# Side-chain replacements in a minibinder against a 2Fe-2S ferredoxin-type protein

The target is a 2Fe-2S ferredoxin-type domain-containing protein.

Target sequence: MEKELKNINFTVIENGIQIPITTRHGSYPNLMYLLKEELQLESFGECGGVGRCATCVVKTSGITGNSAVKDRNEPATLSKLGFNEANIRLSCQIYITADLNGAEIKILEI

Starting binder sequence: HMEMFLQMMGGNLDAQQQNIIRQIRALEAELDQMPPAEALGESPEGRRIRKRREKIERRIARLYLYLYIWYKHRKAAQ

The two are predicted to dock like this:
């Protein structure tokens, strides 16, 4: 059912700068692709979204619903990459849905 | 580049845009204090300075992208 589809609005933080994002449900396969395209990040997601490298890791707050739940293997993958904080996510495991409204996504410098 | 951007914005900048502009100006001033790229040799010091110039130039380019995204965002909100 396609109800009054509204814009999905959230904030990305890169290099200490807030960057506004307005998008639509399903505009990209996942958050990693959105970040790569909207912020022109050539090196972001170099592993193609398989979750093996740190290039798609982000810090999040304000994500709701099912999108706030890590994928089954995500905690182990993040731990191998050295990330143990609860709000650290693989952006390739986060989908473009209304769960992102009002969220804050921080791109980590590596 | 900055003159063209400021003309496009019409002089009404919010705090986020002003912060980004201050960072750009500071980085441009840093580049002006460094030897120009064509004056650098192939010594270890020359290569080190060239890499630092490139890092600063990439940072400036990213800051201009952020300004453009904010410009589009504010224009769409009007």

All structures and binding effects described here are predicted by computation, not measured in a laboratory.

## Trial 1: Gln23Ala, Leu63Val and His73Gln

Given Gln23Ala, Leu63Val and His73Gln, the model expects much weaker binding than for the starting design. That design remains the parent, the best binder so far, on which each trial builds. In it, Gln23 and Leu63 graze target Ile17, and His73 rests against target Pro20. The variant cannot be placed reliably, and no single replacement can be blamed.

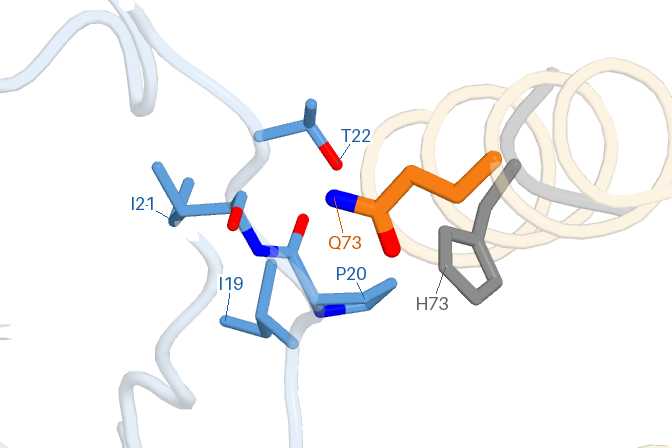
His73Gln overlaid on the parent's pose near target Ile19, Pro20, Ile21 and Thr22, with the old side chain gray, the new one orange and target residues blue. Only one of the repeated predictions is pictured each time, with dashes for its possible hydrogen bonds; a bond that most other predictions lack is treated as absent in the text.

## Trial 2: Arg59Ser, Trp70Glu and His73Trp

With Arg59Ser, Trp70Glu and His73Trp, predicted binding comes out far weaker than for the parent. The parent's Arg59 and Trp70 hydrogen-bond to the backbones of target Asn15 and Gln18 respectively, while its Trp70 and His73 lie against target Pro20. Disturbing these together may be why no dependable pose emerges.

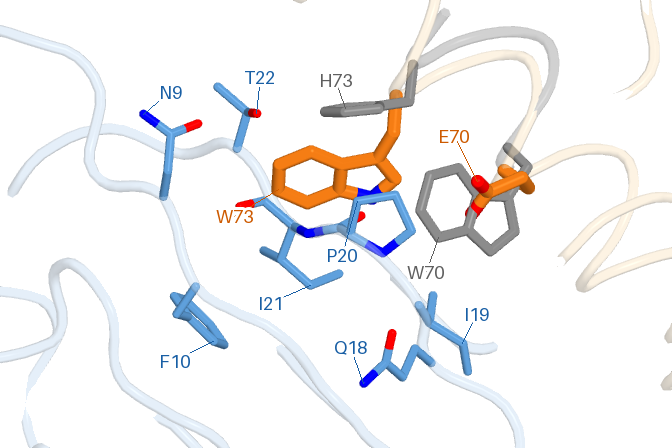
His73Trp and Trp70Glu overlaid on the parent's pose, near target residues including Gln18, Ile19 and Pro20.

## Trial 3: Trp70Thr

The binder is altered by Trp70Thr, and its predicted grip loosens. Tryptophan covers target Gln18 and Pro20 and hydrogen-bonds to the Gln18 backbone, whereas the small threonine only brushes them. New salt bridges from binder Arg58 to target Glu42 and binder Arg59 to target Glu14 apparently do not compensate, so Trp70 stays.

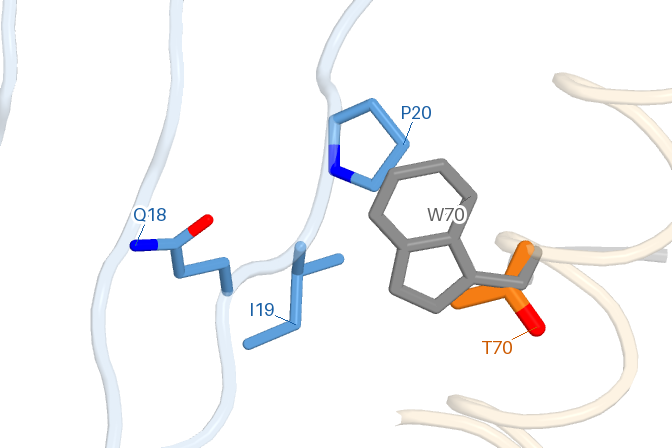
Trp70Thr beside target Gln18, Ile19 and Pro20.

## Trial 4: Gln18Leu, Glu38Ala and Leu67Met

Following Gln18Leu, Glu38Ala and Leu67Met in the binder, modelled binding is essentially unaltered. None of these positions holds a steady contact before or after. Binder Arg62 and Tyr66 trade some hydrogen bonding for packing against target Leu41 and Leu39, with no evident net benefit, and the parent is kept.

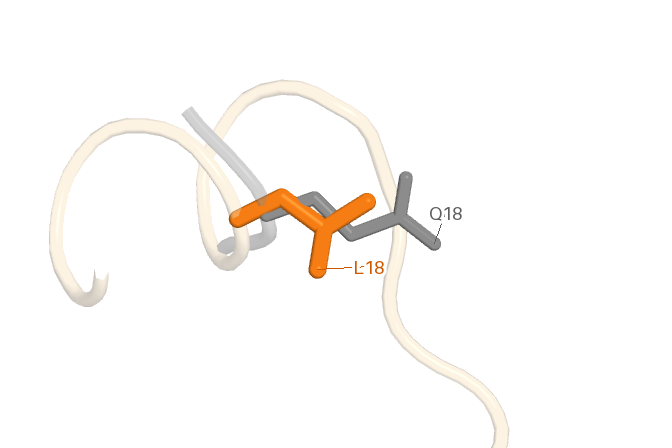
Binder Gln18Leu, with no target residue close enough to draw.

## Trial 5: Arg62Val

Given Arg62Val, the model expects greatly diminished binding. The parent's arginine forms a salt bridge with target Glu14 and a hydrogen bond to the backbone of target Leu39. A short, nonpolar valine can supply neither, but without a trustworthy pose it is uncertain whether that causes the decline.

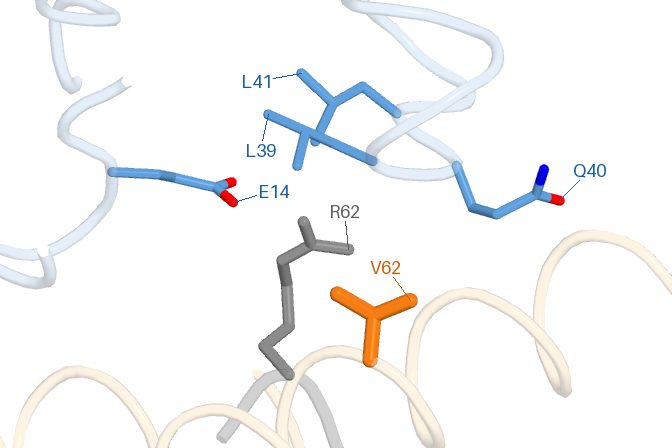
Arg62Val beside target Glu14, Leu39, Gln40 and Leu41.

## Trial 6: Gln33Asn, Ala61Ser and Trp70Arg

With Gln33Asn, Ala61Ser and Trp70Arg, computed binding comes out weaker than for the parent, and the pose is uncertain. Of the original residues, only Trp70 steadily touches the target, at Gln18 and Pro20. A flexible, charged arginine may substitute poorly for its flat ring, though this trial does not isolate that replacement.

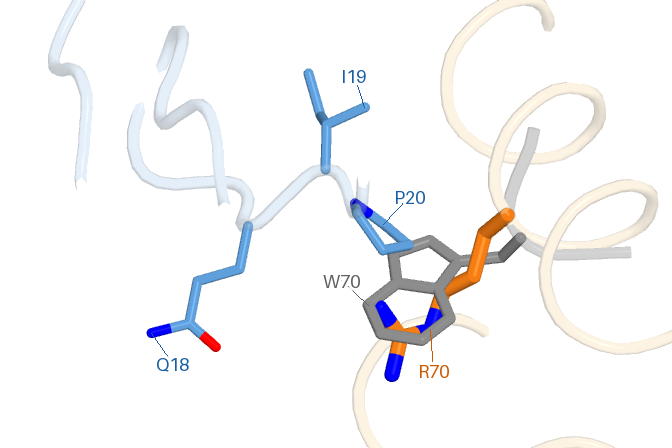
Trp70Arg beside target Gln18, Ile19 and Pro20.

## Trial 7: Arg52Lys

Arg52Lys leaves the binder's predicted grip about as it was. This replacement in the third helix preserves the positive charge, and neither side chain makes lasting contact with the target. The parent keeps its arginine.

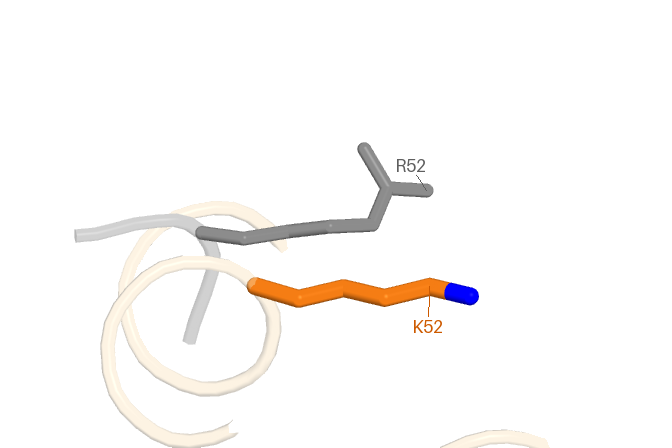
Arg52Lys, with no target residue near enough to show.

## Trial 8: Arg62Thr

Following Arg62Thr, predicted binding is roughly unchanged, and the parent stands. Threonine gives up arginine's bonds to target Glu14 and Leu39 and only skims Leu39. However, binder Arg59 now pairs with target Glu14, binder Arg58 with target Glu42, and binder Tyr66 leans on target Leu39.

These neighbours may make up the loss. Removing arginine therefore cannot alone explain the valine result; threonine's hydroxyl may suit these partly polar surroundings better than valine's methyl group.

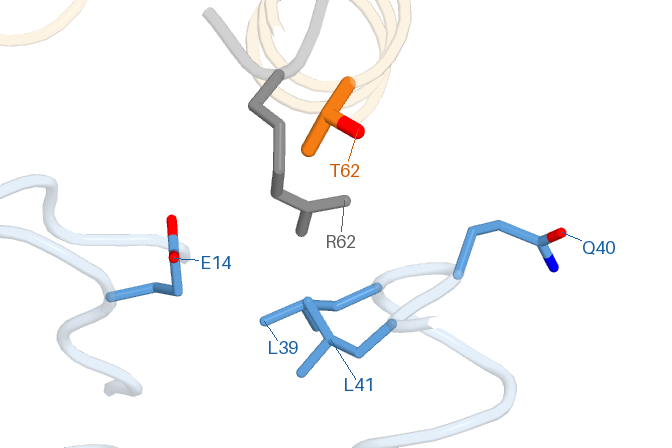
Arg62Thr beside target Glu14, Leu39, Gln40 and Leu41.

## Trial 9: Arg59Gln

Given Arg59Gln, the model expects binding much like the parent's. Arginine lies against target Asn15 and hydrogen-bonds to its backbone, while glutamine makes no persistent contact. Those interactions seem to contribute little here, a reminder that a visible hydrogen bond can be dispensable. The replacement is not adopted.

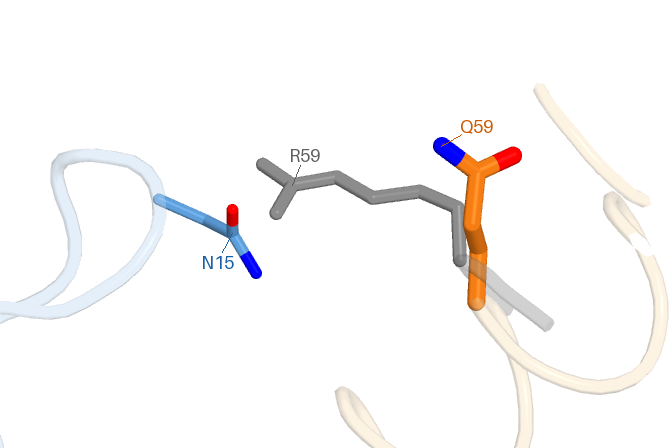
Arg59Gln beside target Asn15.

## Trial 10: Asn19Leu

With Asn19Leu, predicted binding comes out stronger than for the parent. Asparagine, in the second helix, lightly touches target Ile17, and leucine lightly touches both Gly16 and Ile17. A nonpolar side chain plausibly suits the isoleucine better, since it sheds water more easily than an amide.

Other shifts may matter too. Binder Gln16 moves its hydrogen bond to the backbone of target Gln18, binder Arg58 pairs with target Glu42, and binder Arg62 settles against target Leu41, while hydrogen bonds from binder Arg62 and Tyr66 to target Leu39 and Asn15 disappear. This variant becomes the parent.

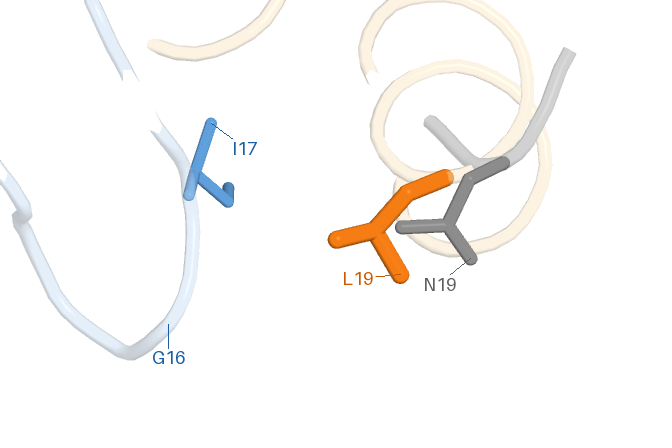
Asn19Leu beside target Gly16 and Ile17.

## Trial 11: His1Gln, Asp32Ala and Gly41Ser

The binder is altered by His1Gln, Asp32Ala and Gly41Ser, and its modelled grip tightens. Positions 1 and 41 lie in loops and position 32 in the second helix. None engages the target steadily, so contacts do not explain the gain. Alanine favors helices more than aspartate does, but its contribution is not isolated. All three replacements are carried forward.

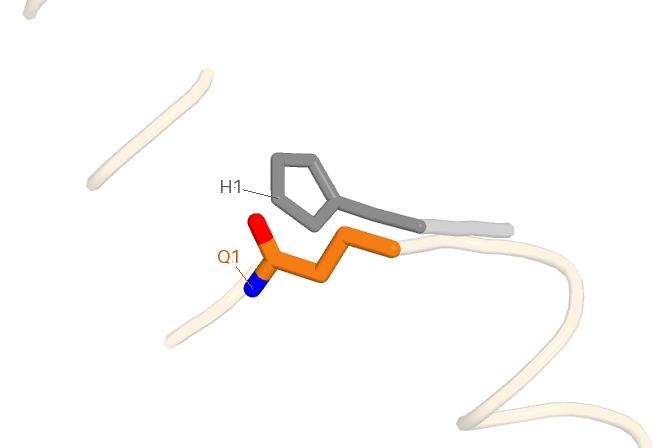
His1Gln, with no target residue within drawing range.

## Trial 12: Arg59Trp

Following Arg59Trp, predicted binding is sharply reduced. In the current parent, Arg59 forms a salt bridge with target Glu14, whereas tryptophan merely grazes target Asn15. Also lost are binder Gln16's hydrogen bond to target Gln18, binder Gln23's packing against target Ile17 and binder Arg58's salt bridge with target Glu42. In this setting, the bulky ring seems to unsettle the interface without finding a snug fit.

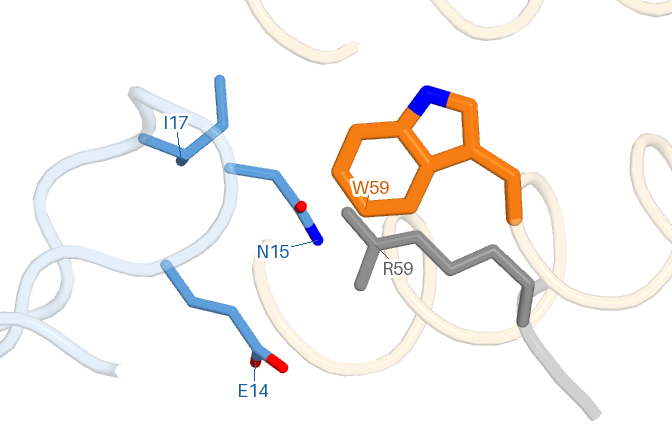
Arg59Trp beside target Glu14, Asn15 and Ile17.

## Trial 13: Arg62Thr, Leu63Glu and Ile69Leu

Given Arg62Thr, Leu63Glu and Ile69Leu, the model expects far poorer binding and finds no reliable pose. The parent's Arg62 rests on target Leu41, its Leu63 brushes target Ile17, and its Ile69 fits against target Ile19 and Pro20. Since an earlier parent tolerates Arg62Thr, suspicion falls on the charge beside nonpolar Ile17 or the altered branching at binder position 69, though neither is tested alone.

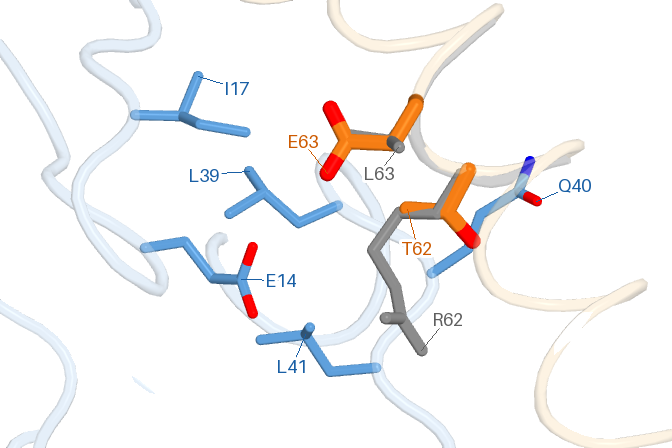
Arg62Thr and Leu63Glu overlaid on the parent's pose, near target Glu14, Ile17, Leu39, Gln40 and Leu41.

## Trial 14: Ile20Leu, Arg62Glu and Tyr66Phe

With Ile20Leu, Arg62Glu and Tyr66Phe, computed binding comes out far below the parent's, with no convincing pose. In the parent, Ile20 meets target Ile17 and Arg62 meets target Leu41. Binder Tyr66 hydrogen-bonds to target Glu14 while nestling among target Ile17, Ile19 and Leu39.

Phenylalanine lacks the hydroxyl for that bond, glutamate brings a like charge near Glu14, and leucine changes the shape presented to Ile17. Any of these could contribute.

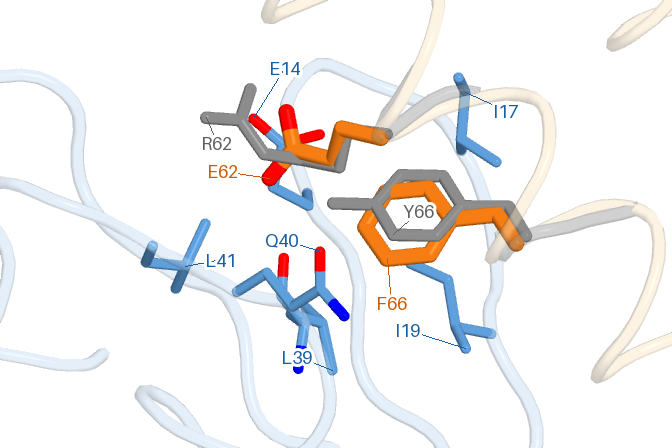
Tyr66Phe and Arg62Glu overlaid on the parent's pose, near target residues including Glu14, Ile17, Ile19 and Leu39.

## Trial 15: Gln33Asn, Glu38Ala and Lys75Ala

The binder receives Gln33Asn, Glu38Ala and Lys75Ala, and its expected grip stays about the same. Neither the old nor the new side chains contact the target consistently, and removing opposite charges preserves the net charge. The parent is retained.

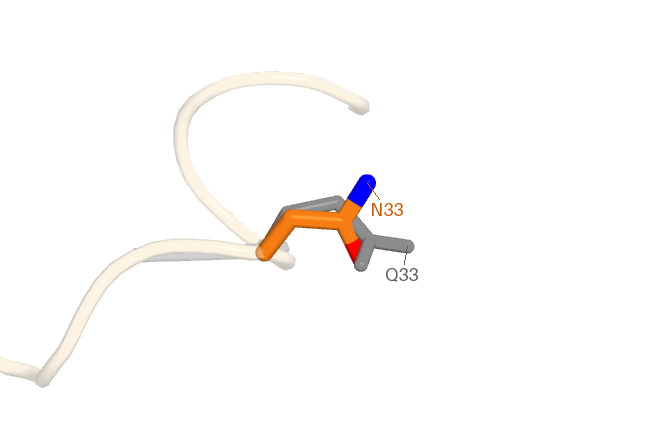
Gln33Asn, with no target residue close enough to draw.

## Trial 16: Glu42Asp

Following Glu42Asp in a binder loop, modelled binding is practically unaltered. The side chain shortens but stays acidic, and neither version has a steady partner on the target. The replacement is not carried forward.

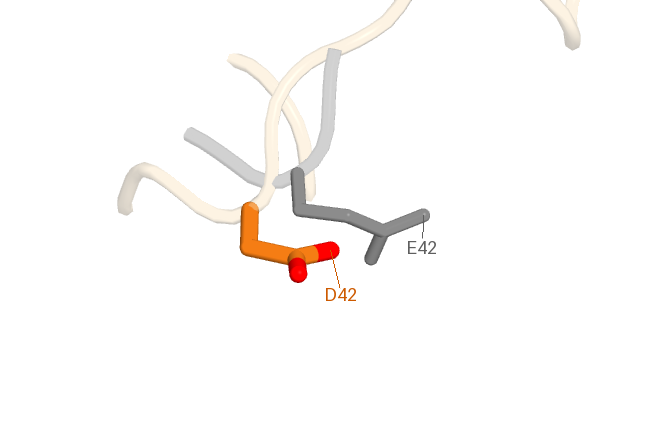
Binder Glu42Asp, with no target residue near enough to show.

## Trial 17: Leu27Ala, Arg59Trp and Trp70Val

Given Leu27Ala, Arg59Trp and Trp70Val, the model expects improved binding, and this variant becomes the parent. Trp59 lies against target Glu14 and Asn15 in place of arginine's salt bridge. Val70 only skims target Gln18 and Pro20, losing the backbone hydrogen bond, and binder position 27 has no steady contact either way.

The second helix engages more closely: binder Leu19 presses on target Ile17, which binder Tyr66 releases, and binder Gln23 hydrogen-bonds to the side chain and backbone of target Asn15.

Arg59Trp alone is strongly unfavorable in the predictions, so its effect appears to depend on its companions. Smaller side chains at 27, 70 or both may let the binder settle differently and accommodate the ring, but no replacement can take sole credit.

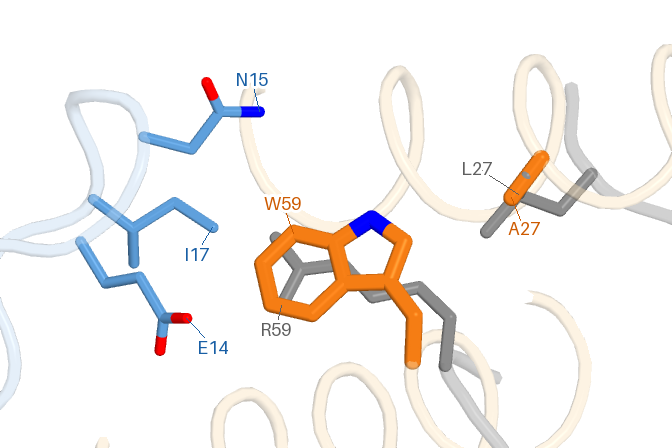
Arg59Trp and Leu27Ala with target Glu14, Asn15 and Ile17.

## Trial 18: Arg52Glu

With Arg52Glu, predicted binding comes out much weaker than for the parent. Neither residue steadily touches the target, yet binder Leu19 loses its packing against target Ile17, and binder Gln23 its hydrogen bonds to target Asn15. Binder Arg62 and Tyr66 regain earlier contacts, apparently to little avail. Because lysine is tolerated here in an earlier parent, the charge reversal may act indirectly, perhaps through repulsion from the target's acidic residues or a shift in the binder's helices.

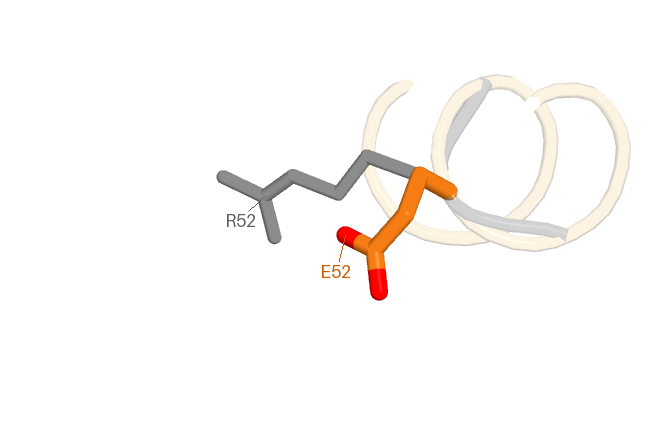
Arg52Glu, with the parent overlaid on the variant's pose and no target residue close enough to draw.

## Trial 19: Ala61Ser

Ala61Ser keeps the binder's computed grip roughly as it was. The replacement adds a small hydroxyl group to the third helix, where neither residue maintains a target contact. The parent is unchanged.

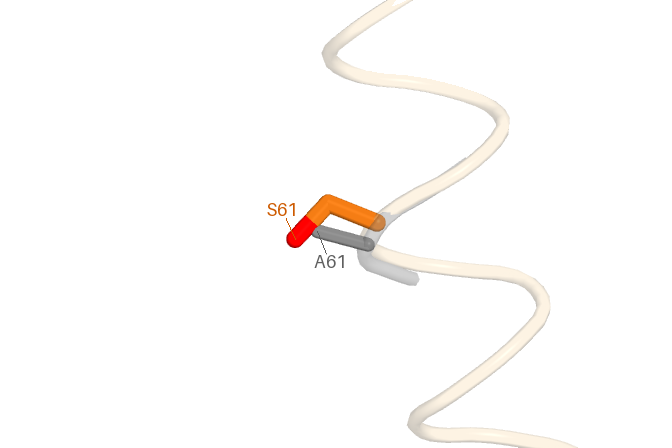
Ala61Ser, with no target residue within drawing range.

## The final design

The best design overall comes from trial 17 and carries His1Gln, Asn19Leu, Leu27Ala, Asp32Ala, Gly41Ser, Arg59Trp and Trp70Val. It is predicted to bind far better than the starting design, and its interface is modelled with confidence.

Final binder sequence: QMEMFLQMMGGNLDAQQQLIIRQIRAAEAELAQMPPAEALSESPEGRRIRKRREKIERWIARLYLYLYIVYKHRKAAQ

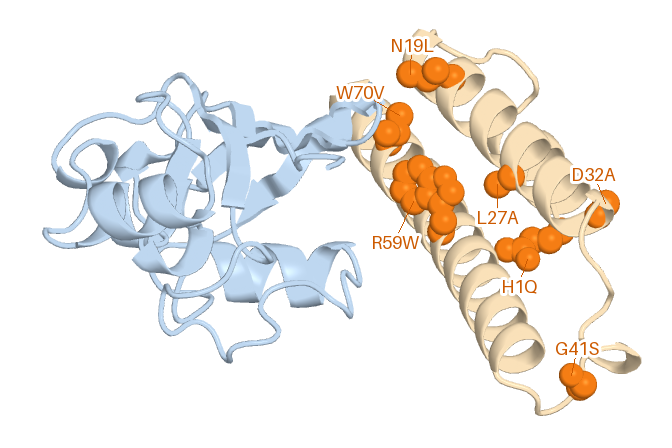
The whole final complex, with the target pale blue, the binder pale orange and side chains that differ from the start as orange spheres.

## What this target wants from a binder

The predictions favor nonpolar side chains along the target's strand: binder Leu19 and Ile20 against target Ile17, and binder Ile69 against target Ile19 and Pro20, with the ring of binder His73 also on Pro20. Binder Leu65 extends the packing to target Leu39 and Gln40.

They also favor polar partners around this patch. Binder Gln16 hydrogen-bonds to the backbone of target Gln18, and binder Gln23 to target Asn15. Target Glu14 takes a salt bridge from binder Arg62 and a hydrogen bond from binder Tyr66, whose ring meets target Ile19 and Leu39. Threonine at binder position 62 is tolerated in the starting design, and tryptophan at 59 is favored only in the company of Ala27 and Val70 among the variants tried.

The predictions argue against valine at binder position 62, glutamate at 52, and either Arg59Trp or Trp70Thr alone. Glutamate at 62, 63 or 70 is also suspect, although each appears only alongside other replacements.